User: The target is a TNase-like domain-containing protein from Chelatococcus: MERSEIPAAVSVRGVAQRGTFAAEVLRVVDGDTIEARVAVWPGHEIRTKVRIAGLDAPERAGRCREERRAAQAAHEALARLVRDGGIVLSQVQPDKYFGRVVARVFDAKDQDVGALLREAGHARAYAGGRRDSWCNGQAQHRDPPVTPMRQG

The starting design is a 68-residue minibinder: GEEEEEEEGEENSEEMIIELKEQKEEVAEILKKLIKLLKNASPEEREELINAIEFNIIVYINLKMALQ

The two are predicted to dock like this:
């Protein structure tokens, strides 16, 4: 009889968690990226930027006001979620941009920070592929022009 | 004015390069220690050590590329 049927890739709170690293948040860079001091082994720490995995977050340099506002809100939300400073990283992967890694991030209450950001509407789930716009460019219902031009 | 900004910028770049080199050396030393630990690791410790080594390799590569 096997003692555990839990896949090794699944992180279980309170058990020896393979692929997890405790870290201290140094600062929040934007709505999906933090800088952290990561405990990579007892007595050993490194400093790196961490992009939260699986998210499509609005950009601060977005082309529309809605996206820029959403980016600011996401930054503030992430800052509140990690205000206690302690986090846990799992499923760490290289990022296409040097100087940072991609990981799942859990807060001090063992809550998935990426999931919390998505639930609050500050980010969308992203697993690759196309990204929907953060800009609200709707044209489904438009009234005809009813007012002649007036110079003001 | 402008001379102060140029000096500050150059000084920051040089200090940043020094810090990156030091951090890369620290990560390399961590990797050596982890690999040594792996040789005598129990089956349970082995998986955690491999994960830590992989993390440090990622960081090392990022630092190496940042210094190019």
């Amino acid at each position: 009889m096997e003692r555990s049927e839990i896949p090794a890739a699944v992180s279980v709170r309170g058990v020896a968690q393979r692929g997890t690293f405790a870290a201290e948040v140094l600062r929040v860079v934007d709505g999906d990226t933090i800088e952290a001091r990561v405990a990579v082994w007892p007595g050993h720490e490194i400093r790196t930027k961490v992009r939260i995995a699986g998210l499509d977050a609005p950009e601060r340099a977005g082309r529309c006001r809605e996206e820029r506002r959403a980016a600011q809100a996401a930054h503030e939300a992430l800052a509140r979620l990690v205000r206690d400073g302690g986090i846990v990283l799992s499923q760490v992967q290289p990022d296409k941009y040097f100087g940072r890694v991609v990981a799942r991030v859990f807060d001090a209450k063992d809550q998935d920070v990426g999931a919390l950001l998505r639930e609050a509407g500050h980010a969308r789930a992203y697993a690759g592929g196309r990204r929907d716009s953060w800009c609200n460019g709707q044209a489904q219902h438009r009234d005809p022009p009813v007012t002649p031009m007036r110079q003001g | 004015g402008e001379e102060e900004e140029e000096e500050e910028g150059e000084e920051n770049s040089e200090e940043m390069i020094i810090e990156l080199k030091e951090q890369k050396e620290e990560v390399a030393e961590i990797l050596k220690k982890l690999i040594k630990l792996l040789k005598n690791a129990s089956p349970e410790e082995r998986e955690e050590l491999i994960n830590a080594i992989e993390f440090n390799i990622i960081v090392y590569i990022n630092l190496k590329m940042a210094l190019q």

Where does it sit?

Expert: Its two helices lie against the target's strands and adjoining loops. Helix 1 meets target W41, H44 and I46. Helix 2 runs from target R18 and W41, across a hydrophobic patch around F21, V38 and V40, to the loop spanning V92 to R100. All structures and outcomes here are computed predictions, untested by experiment.

User: Call the best design so far the incumbent. In trial 1, does the binder mutation Q23A favour or disfavour binding?

Expert: It is predicted to do neither. In helix 1, Q23 only grazes target R47, and alanine has no lasting contact. The binder shifts, but the glutamine seems to contribute little at this stage. The starting design remains the incumbent.

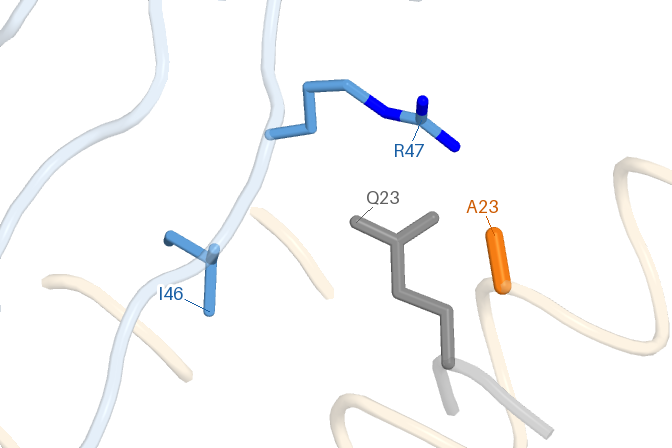
Q23A near target I46 and R47, with the old side chain in gray, the new one in orange and target residues in blue. Each close-up shows one of several predicted models, with close polar atoms joined by dashes; the text follows the consensus of the predictions, so the two can differ.

User: Is A52M, in trial 2, an improvement or a regression?

Expert: A predicted regression. A52, in helix 2, lightly touches target F21, V40 and W41. With methionine, the binder cannot be placed reliably, perhaps because there is too little room for a long side chain.

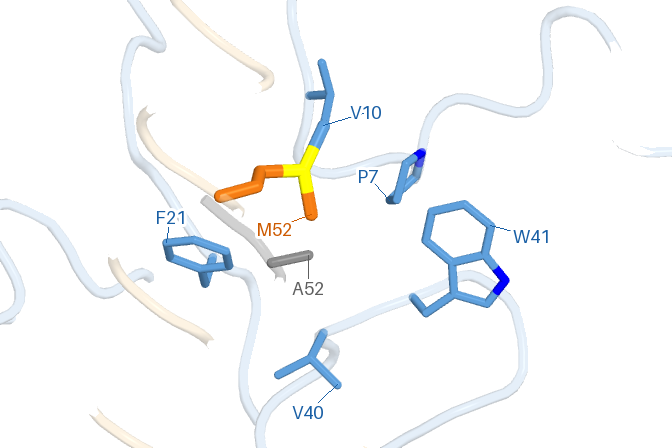
A52M beside target F21, V40 and W41.

User: Trial 3 combines L49I and F55I. How would affinity compare with the incumbent's?

Expert: It is expected to be lower. Both sit in helix 2, where L49 rests against target W41 and F55 nestles among target F21, V38, V40, I46, L89 and V92. The variant has no dependable placement. Isoleucine is hydrophobic but may not fill the space a ring does, although either mutation could be responsible.

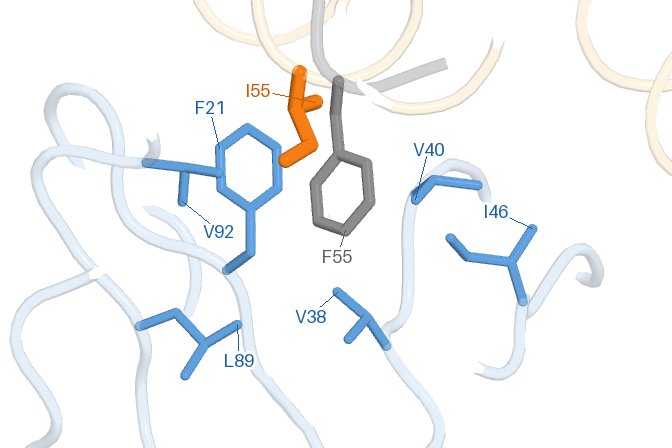
F55I among target F21, V38, V40, I46, L89 and V92.

User: Would L49F with F55Y, in trial 4, bind any differently?

Expert: Yes, more weakly in the prediction, with the binder's position left uncertain. Phenylalanine adds bulk where leucine meets target W41, and tyrosine would bring a hydroxyl into the hydrophobic patch. Either could spoil the fit.

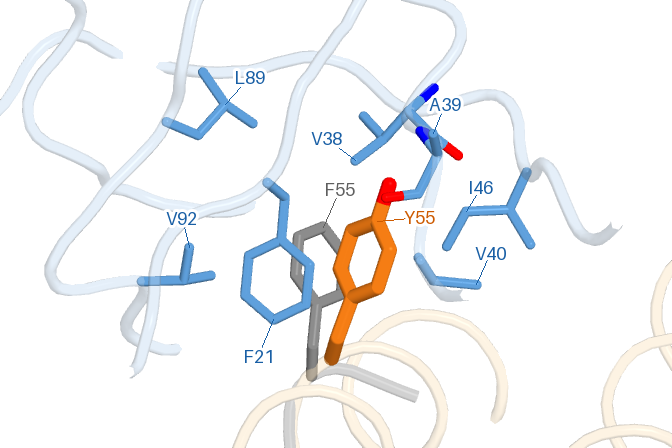
F55Y laid onto the earlier pose, near target F21, V38, V40 and I46.

User: Does trial 5, K33N with N62W, favour binding?

Expert: It disfavours modelled binding. K33 in helix 1 lies against target H44, while N62 in helix 2 hydrogen-bonds to the backbone of target R100. No clear binding arrangement emerges for the variant. Tryptophan may be too bulky for that loop, but shortening residue 33 could also matter.

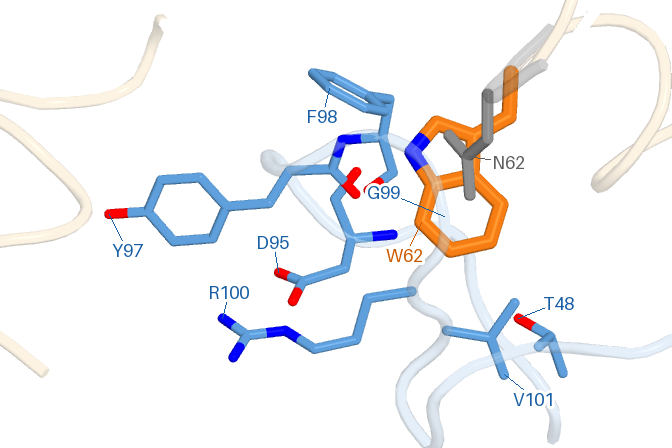
N62W beside target D95, Y97, F98, G99 and R100.

User: Is trial 6, E47V with L49Q, a step forward or back?

Expert: A step back, by prediction. These helix 2 residues originally touch target R18 and W41, respectively, and the variant cannot be positioned with confidence. Glutamine makes a partner of W41 polar, and valine suits helices less well than glutamate; their effects are not separated here.

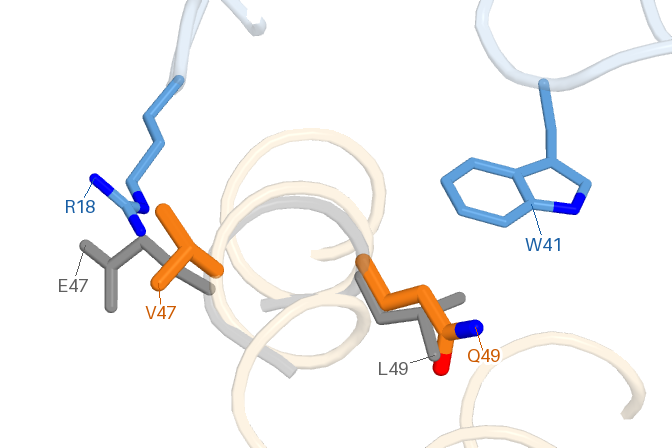
E47V and L49Q laid onto the earlier pose, with target R18 and W41.

User: Imagine the incumbent with F55Y and N56D for trial 7. What happens to affinity?

Expert: Predicted affinity falls, and the placement is again unreliable. N56, next to F55 in helix 2, touches target V40, so the pair would put a hydroxyl and a charge against a nonpolar surface. Both tyrosine variants fare worse, though neither tests F55Y alone.

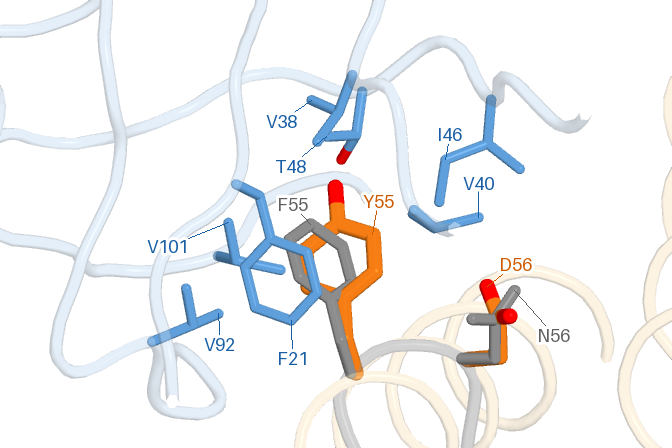
F55Y and N56D laid onto the earlier pose, near target F21, V38, V40 and I46.

User: Would V59S change binding in trial 8?

Expert: Essentially no change is predicted. V59 in helix 2 sits against target I46, which serine merely brushes. The binder shifts, bringing its I58 against target V101 and its N62 against target G99, which may offset the loss. The starting design is still the incumbent.

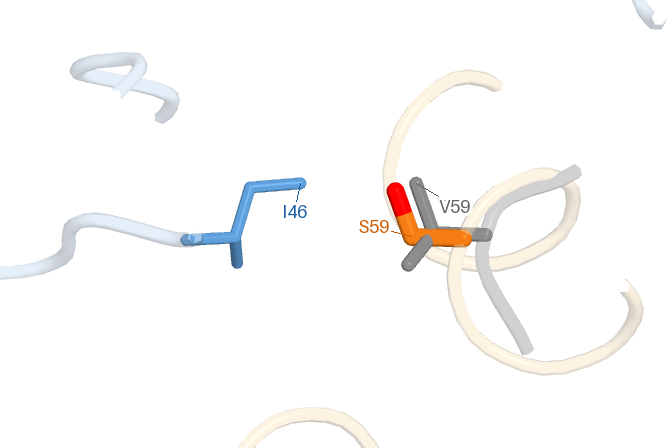
V59S next to target I46.

User: Trial 9 pairs N51P with N62Q. Is that favourable or unfavourable?

Expert: Strongly favourable for predicted binding, and it becomes the incumbent. In helix 2, N51 only skims target R18, G19 and F21, whereas proline settles against G19. Q62 keeps the hydrogen bond to the target's R100 backbone, adds others to the D95 and G99 backbones, and lies against P94, F98, G99 and R100. Its own backbone also bonds to that of G99.

Glutamine's extra methylene plausibly lets its amide reach further into the loop, but proline may share the credit. The binder also moves: its Q23 meets target R47, its V59 meets target T48, and its E19 approaches the like-charged target E35.

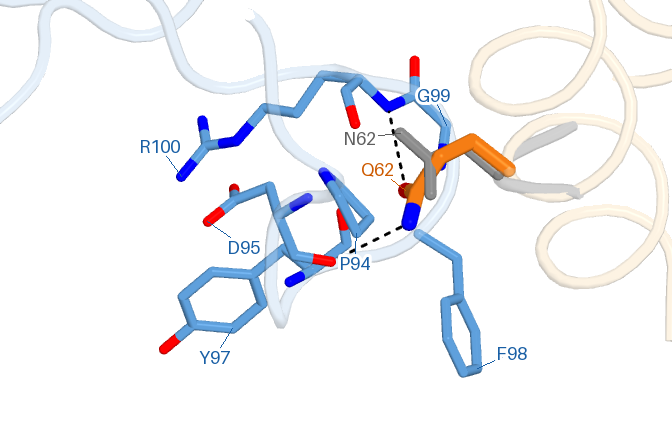
N62Q with the old binder laid onto the new pose, beside target P94, D95, G99 and R100.

User: Is trial 10, G1S with V27T, an improvement or a regression?

Expert: A predicted improvement, and both carry forward. Residue 1, in the binder's terminal loop, has no persistent target contact in either form. In helix 1, threonine rests on target I46 as the similarly shaped valine does. The contacts do not explain the gain.

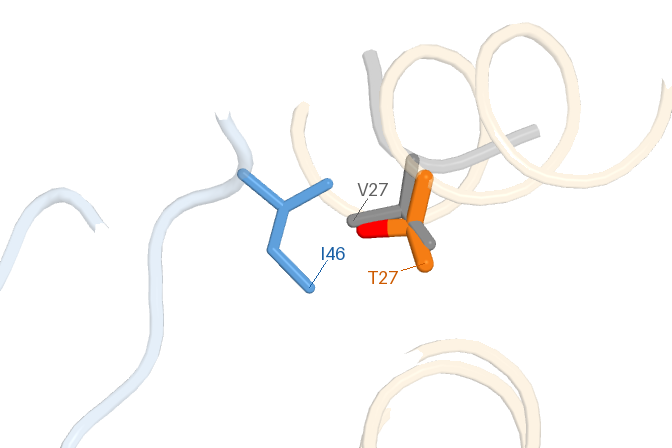
V27T against target I46.

User: How would affinity compare with only I57A changed, in trial 11?

Expert: Expected affinity is comparable, so the incumbent stays. I57 in helix 2 touches I6 and V10 near the target's N-terminus. Alanine gives up those contacts, which suggests they are dispensable.

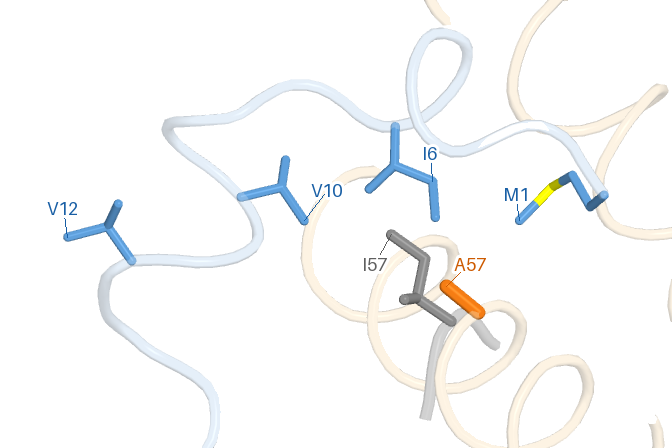
I57A near target I6 and V10.

User: Would L20Y with M65K bind differently in trial 12?

Expert: Yes, more strongly as modelled, making this the incumbent. L20 in helix 1 has no stable contact, while the longer tyrosine reaches target G99. In helix 2, lysine lies against target F98 as methionine does, presumably through its hydrocarbon stem.

As the binder shifts, its Q62 gains a hydrogen bond to the target's Y97 backbone, but loses its F98 contact and its side-chain bond to G99. Neither mutation can be credited alone.

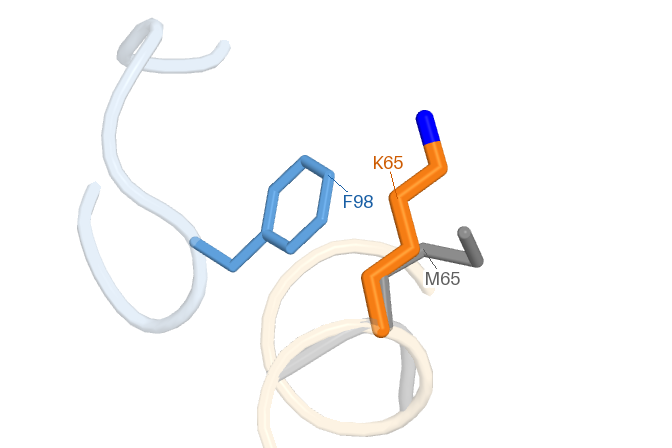
M65K beside target F98, with the old binder laid onto the new pose.

User: Does I30V, in trial 13, help or hinder binding?

Expert: It is predicted to help, and joins the incumbent. Both side chains contact target H44 and I46 from helix 1. The binder shifts, so the smaller valine may let it settle more comfortably, but the unchanged partners offer no clear explanation.

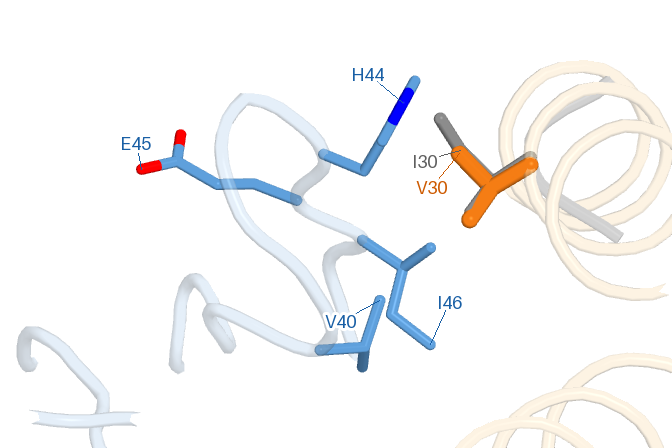
I30V near target H44 and I46.

User: Is trial 14, I58N with K65E, better or worse than the incumbent?

Expert: Far worse in predicted binding. In helix 2, residue 58 still touches target P94, though now with a polar side chain, and residue 65 loses target F98. The shifted binder gains a contact between its F55 and target T48. However, its Y20 loses a hydrogen bond that the incumbent makes to target K49, and its Q62 loses both the P94 contact and the backbone bond to G99. Either mutation might loosen the hold on this loop by offering less nonpolar surface.

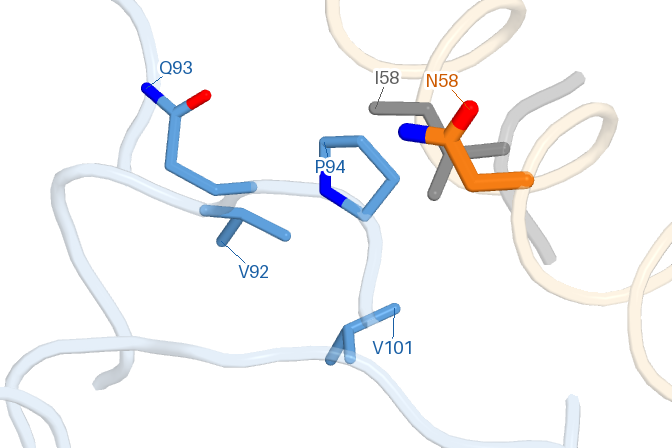
I58N beside target V92, Q93, P94 and V101.

User: Suppose only V59H changes, in trial 15. How does affinity compare?

Expert: Computed affinity is much lower. Histidine keeps valine's contacts with target I46 and T48, and adds hydrogen bonds to T48 and the R47 backbone. But the binder moves and helix 1 suffers: Y20 and Q23 lose their hydrogen bonds to target K49 and E35, respectively, and T27 leaves target I46. Since the smaller serine is tolerated in the starting design, bulk seems a likelier problem than polarity.

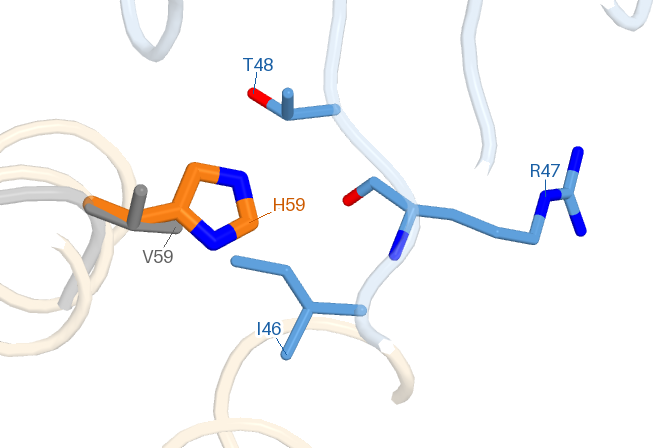
V59H with the old binder laid onto the new pose, near target I46, R47 and T48.

User: Would E48A make any difference in trial 16?

Expert: Essentially none to predicted binding, and it is not kept. Despite a shift, alanine touches target W41 from helix 2 as glutamate does, suggesting that the charge is unnecessary.

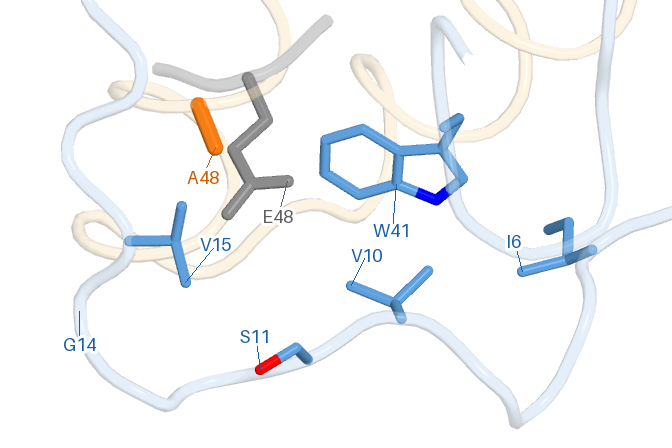
E48A with target W41, I6 and V10.

User: Does K33S with Q62Y favour or disfavour binding in trial 17?

Expert: It heavily disfavours it in the prediction. Serine replaces lysine's packing against target H44 with a hydrogen bond. Tyrosine still touches target G99 and R100, but loses P94 and all of glutamine's hydrogen bonds to the loop backbone. Binder K65 leaves target F98, while binder L34 and F55 pick up target H44 and T48, respectively. The lost hydrogen bonds are a plausible cause, though both aromatic substitutions at 62 come with a mutation at 33.

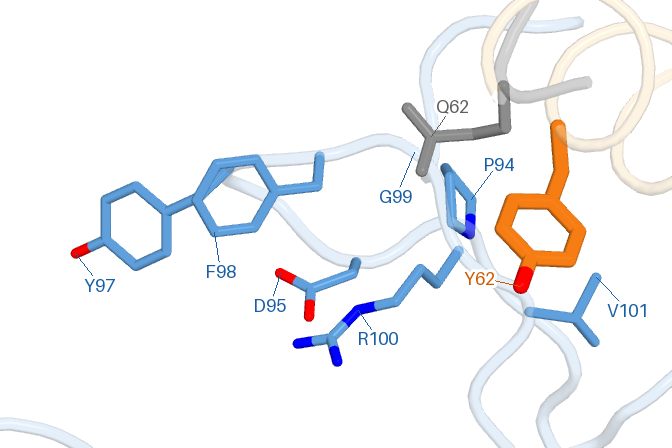
Q62Y beside target P94, D95, Y97, G99 and R100.

User: Is L37R, in trial 18, an improvement or a regression?

Expert: A modelled regression. Arginine still meets target W41 from helix 1, but the binder shifts and its Y20 loses the hydrogen bond to target K49. Compact, uncharged leucine may fit this tryptophan better.

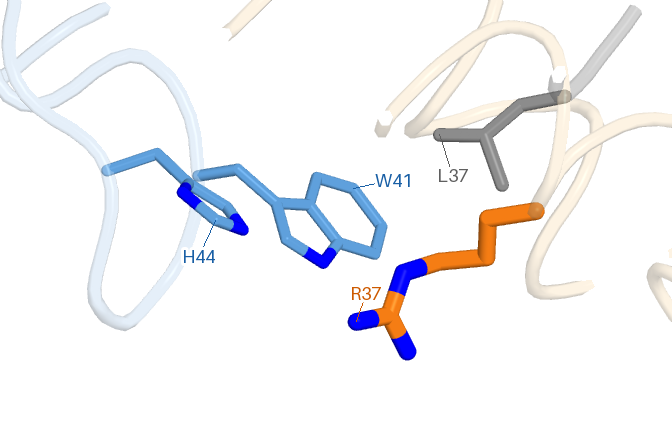
L37R near target W41 and H44.

User: Which design is best overall?

Expert: The incumbent from trial 13, carrying G1S, L20Y, V27T, I30V, N51P, N62Q and M65K. It is predicted to bind far better than the start, with a confidently modelled interface.

Its sequence is: SEEEEEEEGEENSEEMIIEYKEQKEETAEVLKKLIKLLKNASPEEREELIPAIEFNIIVYIQLKKALQ

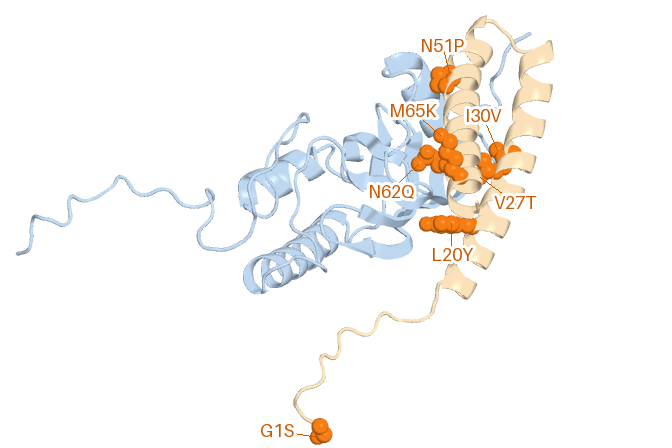
The final complex, with the target in pale blue, the binder in pale orange and side chains that differ from the start as orange spheres.

User: What does this target want from a binder?

Expert: The predictions favour a hydrophobic centre with polar contacts alongside. Binder F55 fills the patch formed by target F21, V38, V40, I46 and V92, while leucines at 34, 37 and 49 surround target W41. Compact side chains suit the strands: binder T27, V30 and V59 against target I46, and A52 against target V40.

At the target's loop, the favoured design uses glutamine at 62 to bond to the backbone, with I58 on target P94, Y20 on G99, and K65 and A66 on F98. Binder Y20, Q23 and E26 add polar links to target K49, E35 and R47, respectively. Positions 48 and 57 tolerate alanine.

The predictions argue against extra bulk at 52 or 59 and arginine at 37. With less certainty, since the mutations come in pairs, they also disfavour replacing L49 or F55, aromatics at 62, and asparagine at 58 with glutamate at 65. A new hydrogen bond appears to be a poor trade if it displaces contacts elsewhere.